# Nanobody swaps against a bacterial GIY-YIG nuclease family protein

Target, a bacterial GIY-YIG nuclease family protein: MRTCYVYILSSQTRTLYVGVTSDLSRRMAEHRAKIGSRFAAKYNVTRLVHVESFDSISEAIIREKQIKGWRRSKKLALIRMHNPRWRDLADEP

Starting nanobody binder, numbered sequentially along the chain: QVQLQESGGGLVQAGGSLRLSCAASGSISRIINEGWYRQAPGKQRELLASITSGGGTNYADSVKDRFTISRDNAKNTVYLQINSLKPEDTAVYYCNSRVLRRGVFVPDYWGQGTQVTVSS

A model of the two together, with the target as the first chain:
């Protein structure tokens, strides 16, 4: 089994980006360097506000597509459930 | 920094049901995945079901018709409902949490396990 992650990034104005990766550390570094997504780079969407993990890429992709299809209000509700302070989870101890 | 305590195991007749519980304590705000695994003597530990912090669920094909994972956020407890039990389901059942830490390091935490024994 291979651990995969579905994540949500946020800008200061709460513009959201949903992604999937098998290497969360590398992918966050890519986003901060503005590599690999023109949308995230354009809107400075780098704060990691939500993470879910899966044991297969196929399940992670299904979840990513599900979340991408949600209205913005539903995405915000998901984030608020476990991260109401909108902290960057990559920088948490 | 996360402690997991399983409960709900025991002896049950084939065809029966049990509800396993996994109570989490400690630094639980950073749990991003919880799962149930089992290990029979002489076999490798296998994933049965998992649930993400956002409610996404996943099941092993061998159990998806009979097992249901759920989470009660108020109690910080994850459940595994195990139905239509067979002697082949006899094993120690473990819960697991994956926790997001600084630098996006994701260590696992395991409970001690609870025995499920299914008699014919």
């Amino acid at each position: 089994m291979r651990t995969c992650y579905v994540y949500i990034l946020s800008s200061q104005t709460r513009t959201l980006y949903v992604g999937v990766t098998s290497d969360l550390s590398r992918r966050m570094a890519e986003h901060r360097a503005k590599i690999g997504s023109r949308f995230a780079a354009k809107y400075n969407v780098t704060r990691l506000v939500h993470v879910e993990s899966f044991d297969s890429i196929s399940e992670a992709i299904i979840r990513e597509k599900q979340i991408k299809g949600w209205r913005r209000s539903k995405k915000l509700a998901l984030i608020r459930m476990h991260n109401p302070r909108w902290r960057d989870l990559a920088d948490e101890p | 920094q996360v402690q997991l305590q399983e409960s709900g195991g025991g002896l049950v007749q084939a065809g029966g049901s049990l509800r396993l519980s996994c109570a989490a304590s400690g630094s639980i705000s950073r749990i991003i995945n919880e799962g149930w695994y089992r290990q029979a003597p002489g076999k490798q530990r296998e994933l049965l079901a998992s649930i993400t912090s956002g409610g996404g669920t996943n099941y092993a094909d061998s159990v998806k018709d009979r097992f249901t994972i759920s989470r009660d956020n108020a109690k910080n407890t994850v459940y595994l409902q195990i139905n239509s039990l067979k002697p082949e389901d006899t094993a120690v059942y473990y819960c697991n949490s994956r926790v997001l830490r600084r630098g996006v390091f994701v260590p696992d935490y395991w409970g001690q396990g609870t025995q499920v024994t299914v008699s014919s």

All structures and binding outcomes here are computed predictions, not experimental measurements.

## Trial 1: p.Gly54Glu

The starting design, our first running best, has no reliable pose, so the contacts of its CDR2 residue Gly54 are unknown. Should p.Gly54Glu be considered a downgrade?

Prediction: Yes, a downgrade.

The pose stays uncertain, so no contact explains the cost of adding an acidic side chain.

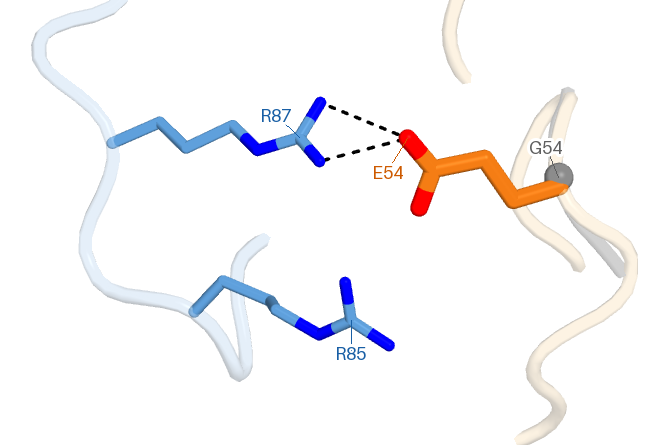
The p.Gly54Glu swap near target Arg85 and Arg87, with the old binder laid onto the new pose (old side chain gray, new orange, target residues blue). Throughout, dashed lines are the polar contacts of just the one model drawn; the text goes by what most predictions agree on, which may be fewer bonds.

## Trial 2: p.Ile32Gln and p.Asn58His

Binder Ile32 in CDR1 and Asn58 in CDR2 have no assignable partners. Would the binder bind better or worse after p.Ile32Gln and p.Asn58His?

Prediction: Worse, apparently.

No dependable pose emerges, and the effects of the two swaps cannot be separated.

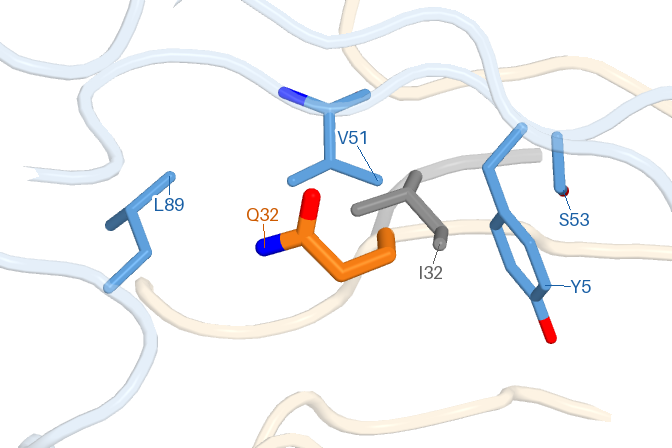
The p.Ile32Gln swap with target Tyr5, Val51, Ser53 and Leu89.

## Trial 3: p.Arg98Gly

Binder Arg98 lies in CDR3, its contacts also unknown. What does p.Arg98Gly do to binding?

Prediction: It weakens binding.

Glycine removes a positive charge and frees the backbone, but without a settled pose the cause is unclear.

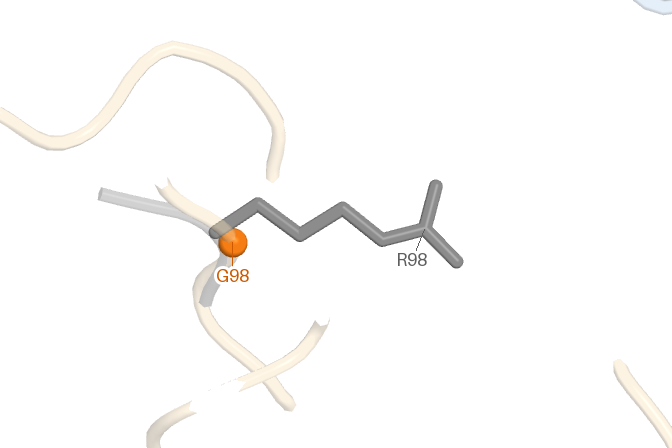
The p.Arg98Gly swap, with the old binder laid onto the new pose and no target residue near enough to draw.

## Trial 4: p.Arg98Gln and p.Gly103Ser

Neither Arg98 nor Gly103, both in the binder's CDR3, can be placed on the target. Should p.Arg98Gln with p.Gly103Ser be considered a gain-of-binding variant?

Prediction: No, it loses binding.

There are still no trustworthy contacts to interpret. The starting design remains the running best.

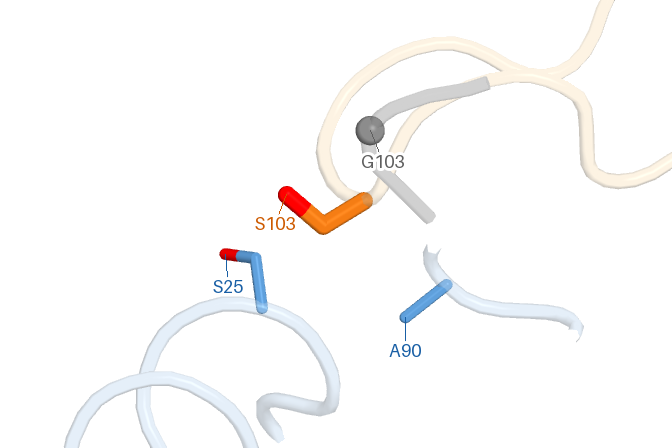
The p.Gly103Ser swap with target Ser25 and Ala90.

## Trial 5: p.Val106Ile

Binder Val106 in CDR3 has no established partner. Is p.Val106Ile a downgrade from the running best?

Prediction: No, an upgrade.

The binder now adopts a credible pose, with Ile106 resting against target Tyr5. One extra carbon plausibly helps this branched, hydrophobic side chain reach the aromatic ring. The swap is carried forward.

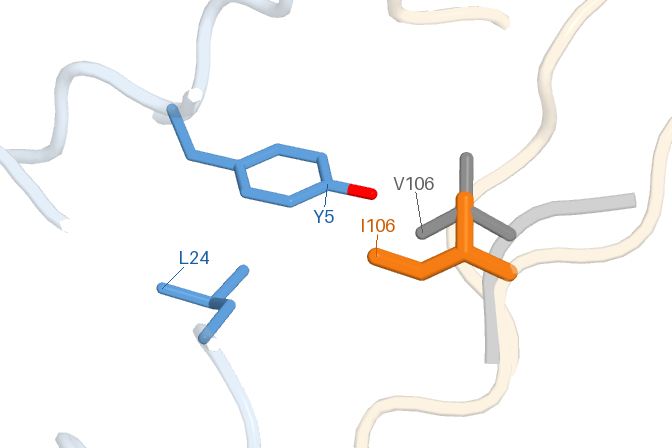
The p.Val106Ile swap with target Tyr5 and Leu24.

## Trial 6: p.Ser53Pro and p.Arg101Lys

Binder Ser53 in CDR2 hydrogen-bonds to the backbone of target Val51, and its own backbone bonds to target His82. Binder Arg101 in CDR3 grazes target Leu89, Ala90, Glu92 and Pro93. Would binding be better or worse after p.Ser53Pro and p.Arg101Lys?

Prediction: Better.

Binder Pro53 gives up the bond to target Val51, but keeps the one to target His82 and also packs against that residue. Binder Lys101 only brushes target Leu89 and Glu92. Proline may stiffen the loop usefully, though neither swap can be credited alone. Both join the running best.

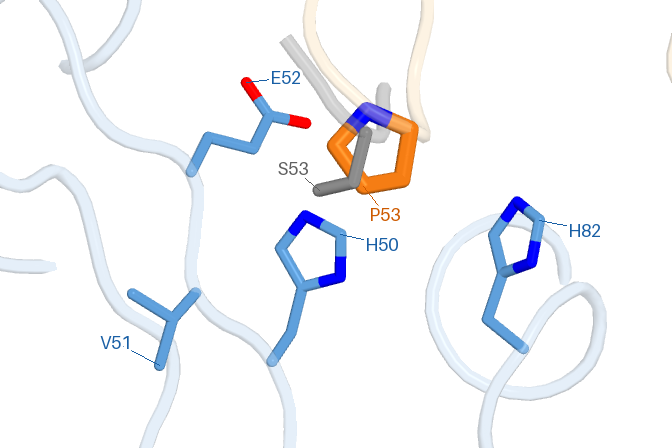
The p.Ser53Pro swap with target His50, Val51, Glu52 and His82.

## Trial 7: p.Thr52Met and p.Lys101Glu

Binder Thr52 in CDR2 hydrogen-bonds to target Glu52 and lies against both it and target Phe54. Binder Lys101 skims target Leu89 and Glu92. What do p.Thr52Met and p.Lys101Glu do to binding?

Prediction: They weaken it greatly.

The pose becomes unreliable. Methionine lacks threonine's hydroxyl, and glutamate could be repelled by the target's acidic tail, so either may be responsible. Neither is kept.

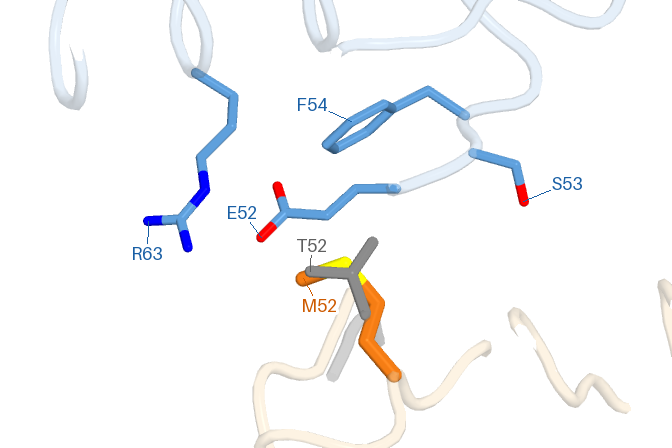
The p.Thr52Met swap with target Glu52, Ser53, Phe54 and Arg63.

## Trial 8: p.Lys101Val

Binder Lys101 makes only glancing contact with target Leu89 and Glu92. Should p.Lys101Val be considered a gain-of-binding variant?

Prediction: No, it loses binding.

Valine finds no lasting contact, although binder Arg102 gains a salt bridge to target Glu92. The contacts do not explain the loss; perhaps a positive charge helps near the acidic tail even without close pairing. Lysine stays.

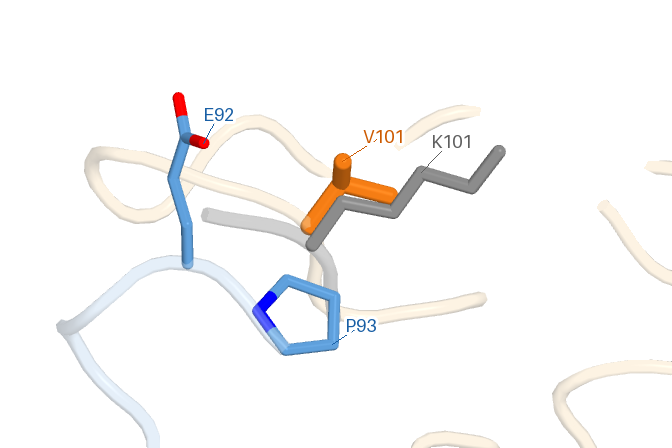
The p.Lys101Val swap with target Glu92 and Pro93.

## Trial 9: p.Thr52Ser

Binder Thr52 packs against target Glu52 and Phe54 and hydrogen-bonds to the former. Should p.Thr52Ser count as a downgrade from the running best?

Prediction: Yes, a large downgrade.

Serine retains only the packing against target Glu52. Binder Ile32 and Asn33 stop packing against target Ser53, while binder Pro53 loses its bond to target His82 and picks up contact with target Glu52. Threonine's methyl group probably both fills space and orients the hydroxyl. Threonine stays.

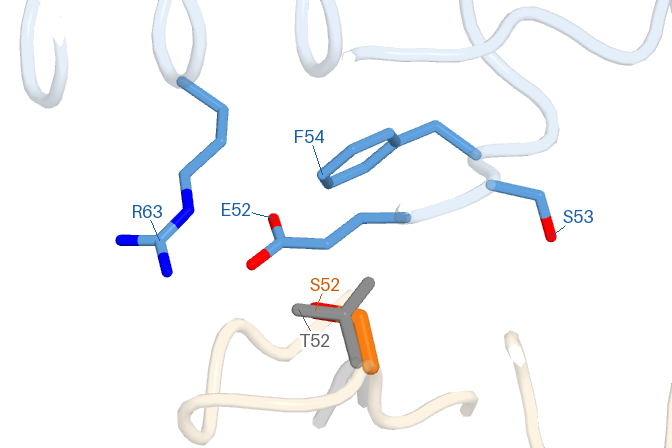
The p.Thr52Ser swap with target Glu52, Ser53, Phe54 and Arg63.

## Trial 10: p.Gly56Val

Binder Gly56 in CDR2 just reaches target Arg63. Would the binder bind better or worse after p.Gly56Val?

Prediction: Much better.

Valine nestles against target Phe54 and Arg63, although binder Asn33 loses its packing against target Ser53. The new side chain likely fills room that glycine leaves empty, covering the aromatic ring and the arginine's hydrocarbon stem. This swap joins the running best.

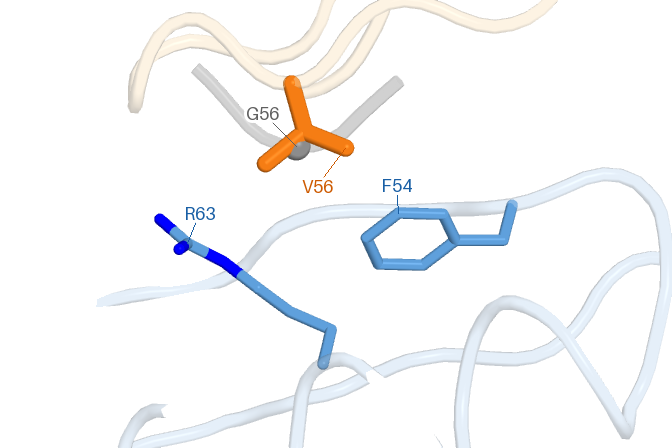
The p.Gly56Val swap with target Phe54 and Arg63.

## Trial 11: p.Thr52Gln

Binder Thr52 still hydrogen-bonds to target Glu52 and sits against target Glu52 and Phe54. What does p.Thr52Gln do to binding?

Prediction: It weakens binding sharply.

Glutamine touches target Glu52 but bonds instead to the backbone of target Ser53. Binder Tyr37 and Arg98 gain hydrogen bonds to target Asp55 and Thr3, respectively. However, binder Ile32 loses its packing against target Tyr5 and Ser53, and its backbone bond to the latter. The longer side chain seems to shift the interface at a cost the new bonds cannot repay. The swap is dropped.

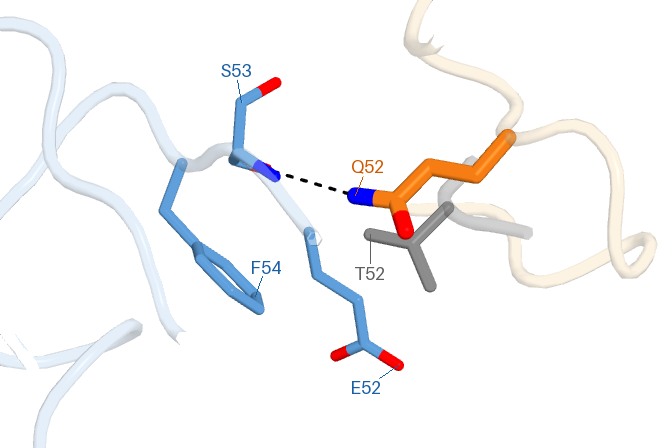
The p.Thr52Gln swap with target Glu52, Ser53 and Phe54.

## Trial 12: p.Leu100Val and p.Ile106Leu

In the binder's CDR3, Leu100 rests against target Val51 and Leu89, and Ile106 against target Tyr5. Is p.Leu100Val with p.Ile106Leu a gain-of-binding variant?

Prediction: No, it loses binding.

Binder Val100 reaches only target Leu89, while binder Leu106 still meets target Tyr5. Binder framework residue Leu47 leaves target Met1 and Asp55, and binder Asn58 trades packing for a hydrogen bond at target Glu59. Binder Arg30 and Arg102 gain contacts with target Asp91 and Glu92, respectively. Valine's shorter reach may matter, but neither swap is isolated. Both are dropped.

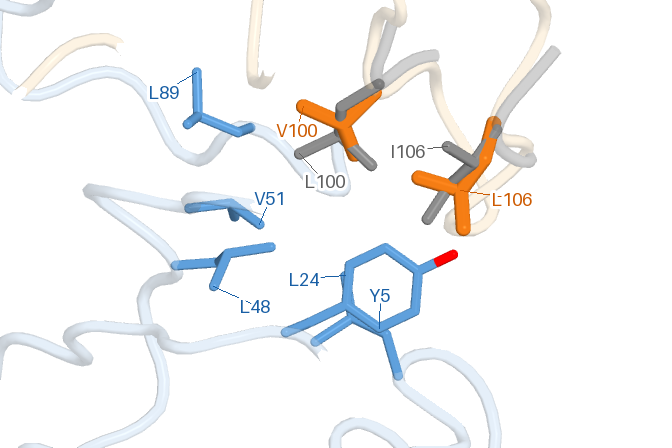
The p.Leu100Val and p.Ile106Leu swaps with target Tyr5, Leu24, Leu48, Val51 and Leu89.

## Trial 13: p.Arg30Asn and p.Ile32Val

In CDR1, binder Arg30 lies against target Leu89 and hydrogen-bonds to its backbone. Binder Ile32 touches target Tyr5, Val51 and Ser53, bonding backbone to backbone with the last. Is p.Arg30Asn with p.Ile32Val a downgrade from the running best?

Prediction: No, essentially a lateral move.

Binder Asn30 merely grazes target Leu89 and Glu92. Binder Val32 packs against target Val51 and Glu52 and preserves the backbone bond, while binder Leu47 leaves target Met1 and Asp55. Keeping that bond and a branched hydrophobic side chain may explain the tolerance. The running best is unchanged.

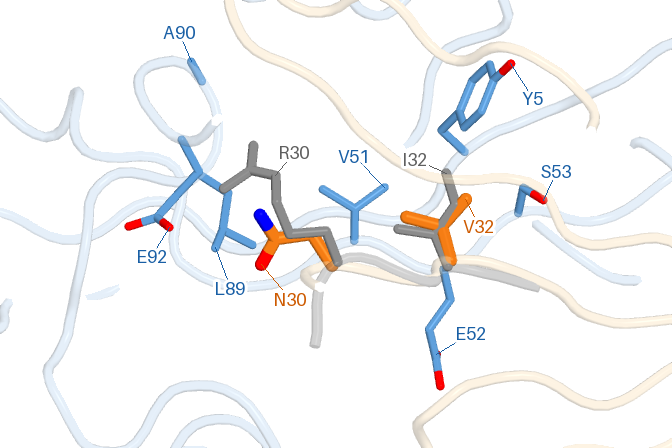
The p.Arg30Asn and p.Ile32Val swaps with target Tyr5, Val51, Glu52, Ser53, Leu89, Ala90 and Glu92.

## Trial 14: p.Leu100Phe

Binder Leu100 makes hydrophobic contact with target Val51 and Leu89. Would binding be better or worse after p.Leu100Phe?

Prediction: Far worse, apparently.

The binder can no longer be placed reliably. A rigid aromatic ring may be too bulky for the space leucine occupies, so leucine remains the likelier fit and stays.

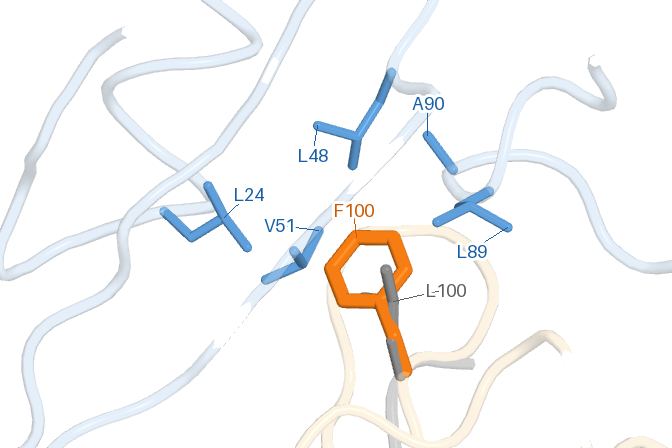
The p.Leu100Phe swap with target Leu24, Leu48, Val51, Leu89 and Ala90.

## Trial 15: p.Arg102Leu

Binder Arg102 in CDR3 lies against target Asp91 and hydrogen-bonds to its backbone. What does p.Arg102Leu do to binding?

Prediction: It weakens binding greatly.

Leucine touches target Asp91 and Glu92 but cannot make that bond, and binder Leu47 loses target Met1 and Asp55. This acidic stretch probably prefers a positively charged hydrogen-bond donor to a nonpolar neighbor. Arginine is retained.

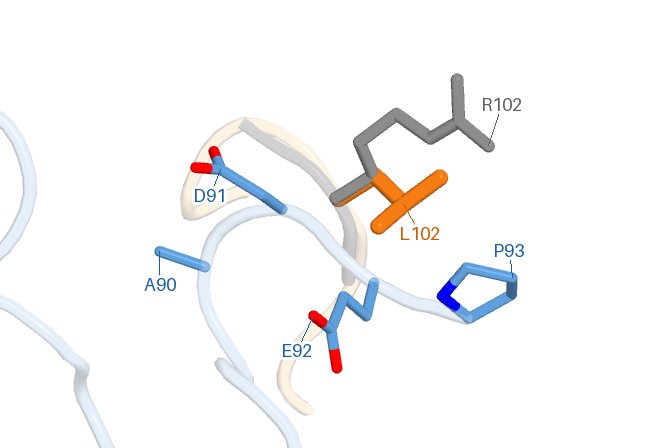
The p.Arg102Leu swap with target Ala90, Asp91, Glu92 and Pro93.

## Trial 16: p.Arg30His and p.Arg98Thr

Binder Arg30 packs against target Leu89 and bonds to its backbone. Binder Arg98 hydrogen-bonds to target Ser53 and forms a salt bridge with target Asp55. Should p.Arg30His with p.Arg98Thr be considered a gain-of-binding variant?

Prediction: No, it loses binding.

Binder His30 meets target Leu89 and Pro93 without the bond, and binder Thr98 has no stable partner. Binder Leu47 loses its packing against target Met1 and Asp55, as does binder Asn58 against target Glu59. The missing salt bridge is a plausible cause, though either swap could contribute. Neither is kept.

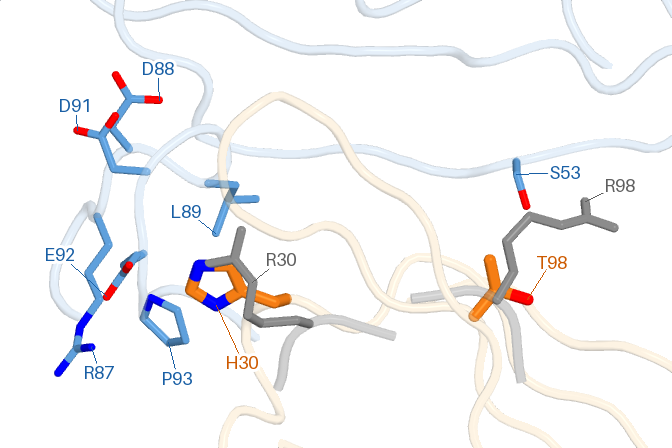
The p.Arg30His and p.Arg98Thr swaps with target Ser53, Arg87, Asp88, Leu89, Asp91, Glu92 and Pro93.

## Trial 17: p.Pro53Gly

In the running best, binder Pro53 sits against target Glu52 and His82. Should p.Pro53Gly be considered a downgrade?

Prediction: Yes, a large downgrade.

Glycine makes a backbone hydrogen bond to target His82 but loses the packing, and binder Ile32 loses both its backbone bond and its packing with target Ser53. Proline's ring likely supplies contact surface and rigidity that steady the nearby interface. Proline stays.

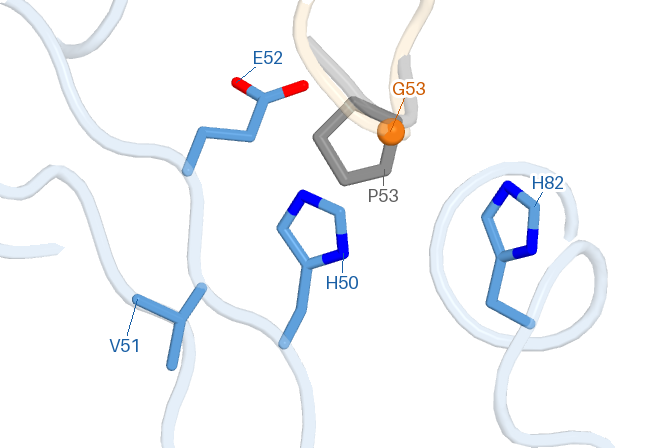
The p.Pro53Gly swap with target His50, Val51, Glu52 and His82.

## Trial 18: p.Ile32Tyr and p.Gly54Tyr

Binder Ile32 contacts target Tyr5, Val51 and Ser53, with a backbone bond to the last. The backbone of binder Gly54 hydrogen-bonds to target Glu52. Would the binder bind better or worse after p.Ile32Tyr and p.Gly54Tyr?

Prediction: Far worse, apparently.

No dependable pose remains. Either large ring could crowd the close approach to the target strand, and their effects cannot be separated. Both swaps are dropped.

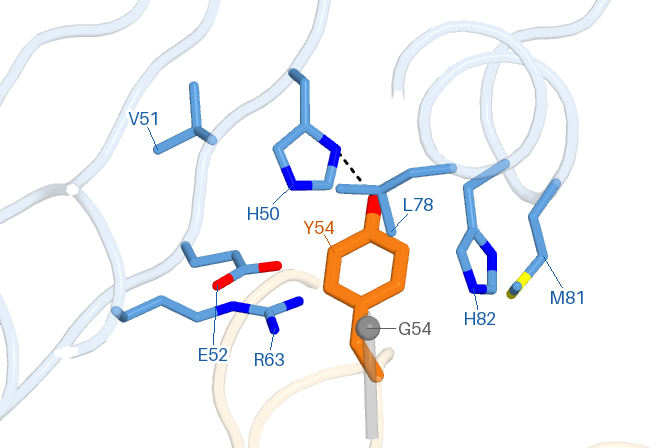
The p.Gly54Tyr swap with target His50, Val51, Glu52, Arg63, Leu78, Met81 and His82.

## The overall best design

The best design carries p.Ser53Pro, p.Gly56Val, p.Arg101Lys and p.Val106Ile. It has a confidently modelled interface and is predicted to bind far better than the start.

Final sequence: QVQLQESGGGLVQAGGSLRLSCAASGSISRIINEGWYRQAPGKQRELLASITPGGVTNYADSVKDRFTISRDNAKNTVYLQINSLKPEDTAVYYCNSRVLKRGVFIPDYWGQGTQVTVSS

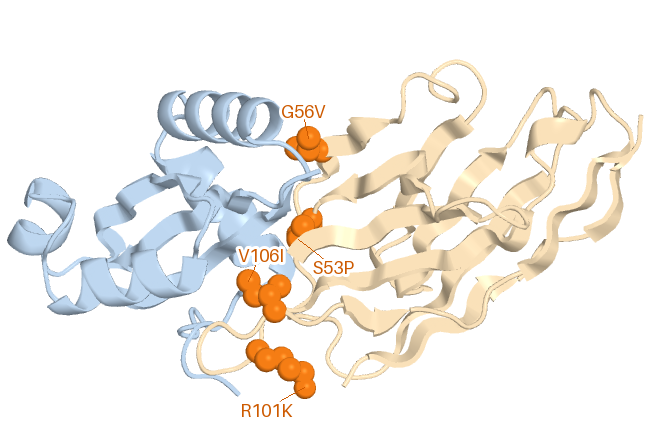
The whole final complex, with the target pale blue, the binder pale orange and side chains that differ from the start as orange spheres.

## What this target wants from a binder

The predictions favor a close fit along the target strand from Val51 to Phe54. On the binder, that means threonine at 52 to bond with target Glu52, rigid proline at 53 against target His82, and a compact hydrophobic side chain such as valine at 56 against target Phe54 and Arg63. Binder Gly54 and Ile32 add backbone hydrogen bonds, and valine appears tolerable at 32.

In CDR3, the models favor medium-sized aliphatic side chains: leucine at 100 against target Val51 and Leu89, and isoleucine at 106 against target Tyr5. Binder Val104, never varied, covers target Leu24, Ser25, Met28 and Ala90. Positive charge appears to suit the acidic surroundings, with binder Arg98 at target Asp55, binder Arg102 at target Asp91, and binder Lys101 nearby.

The predictions argue against resizing binder Thr52, putting glycine at 53 or phenylalanine at 100, and making 101 or 102 hydrophobic. Tyrosines at binder positions 32 and 54 are also disfavored, at least together.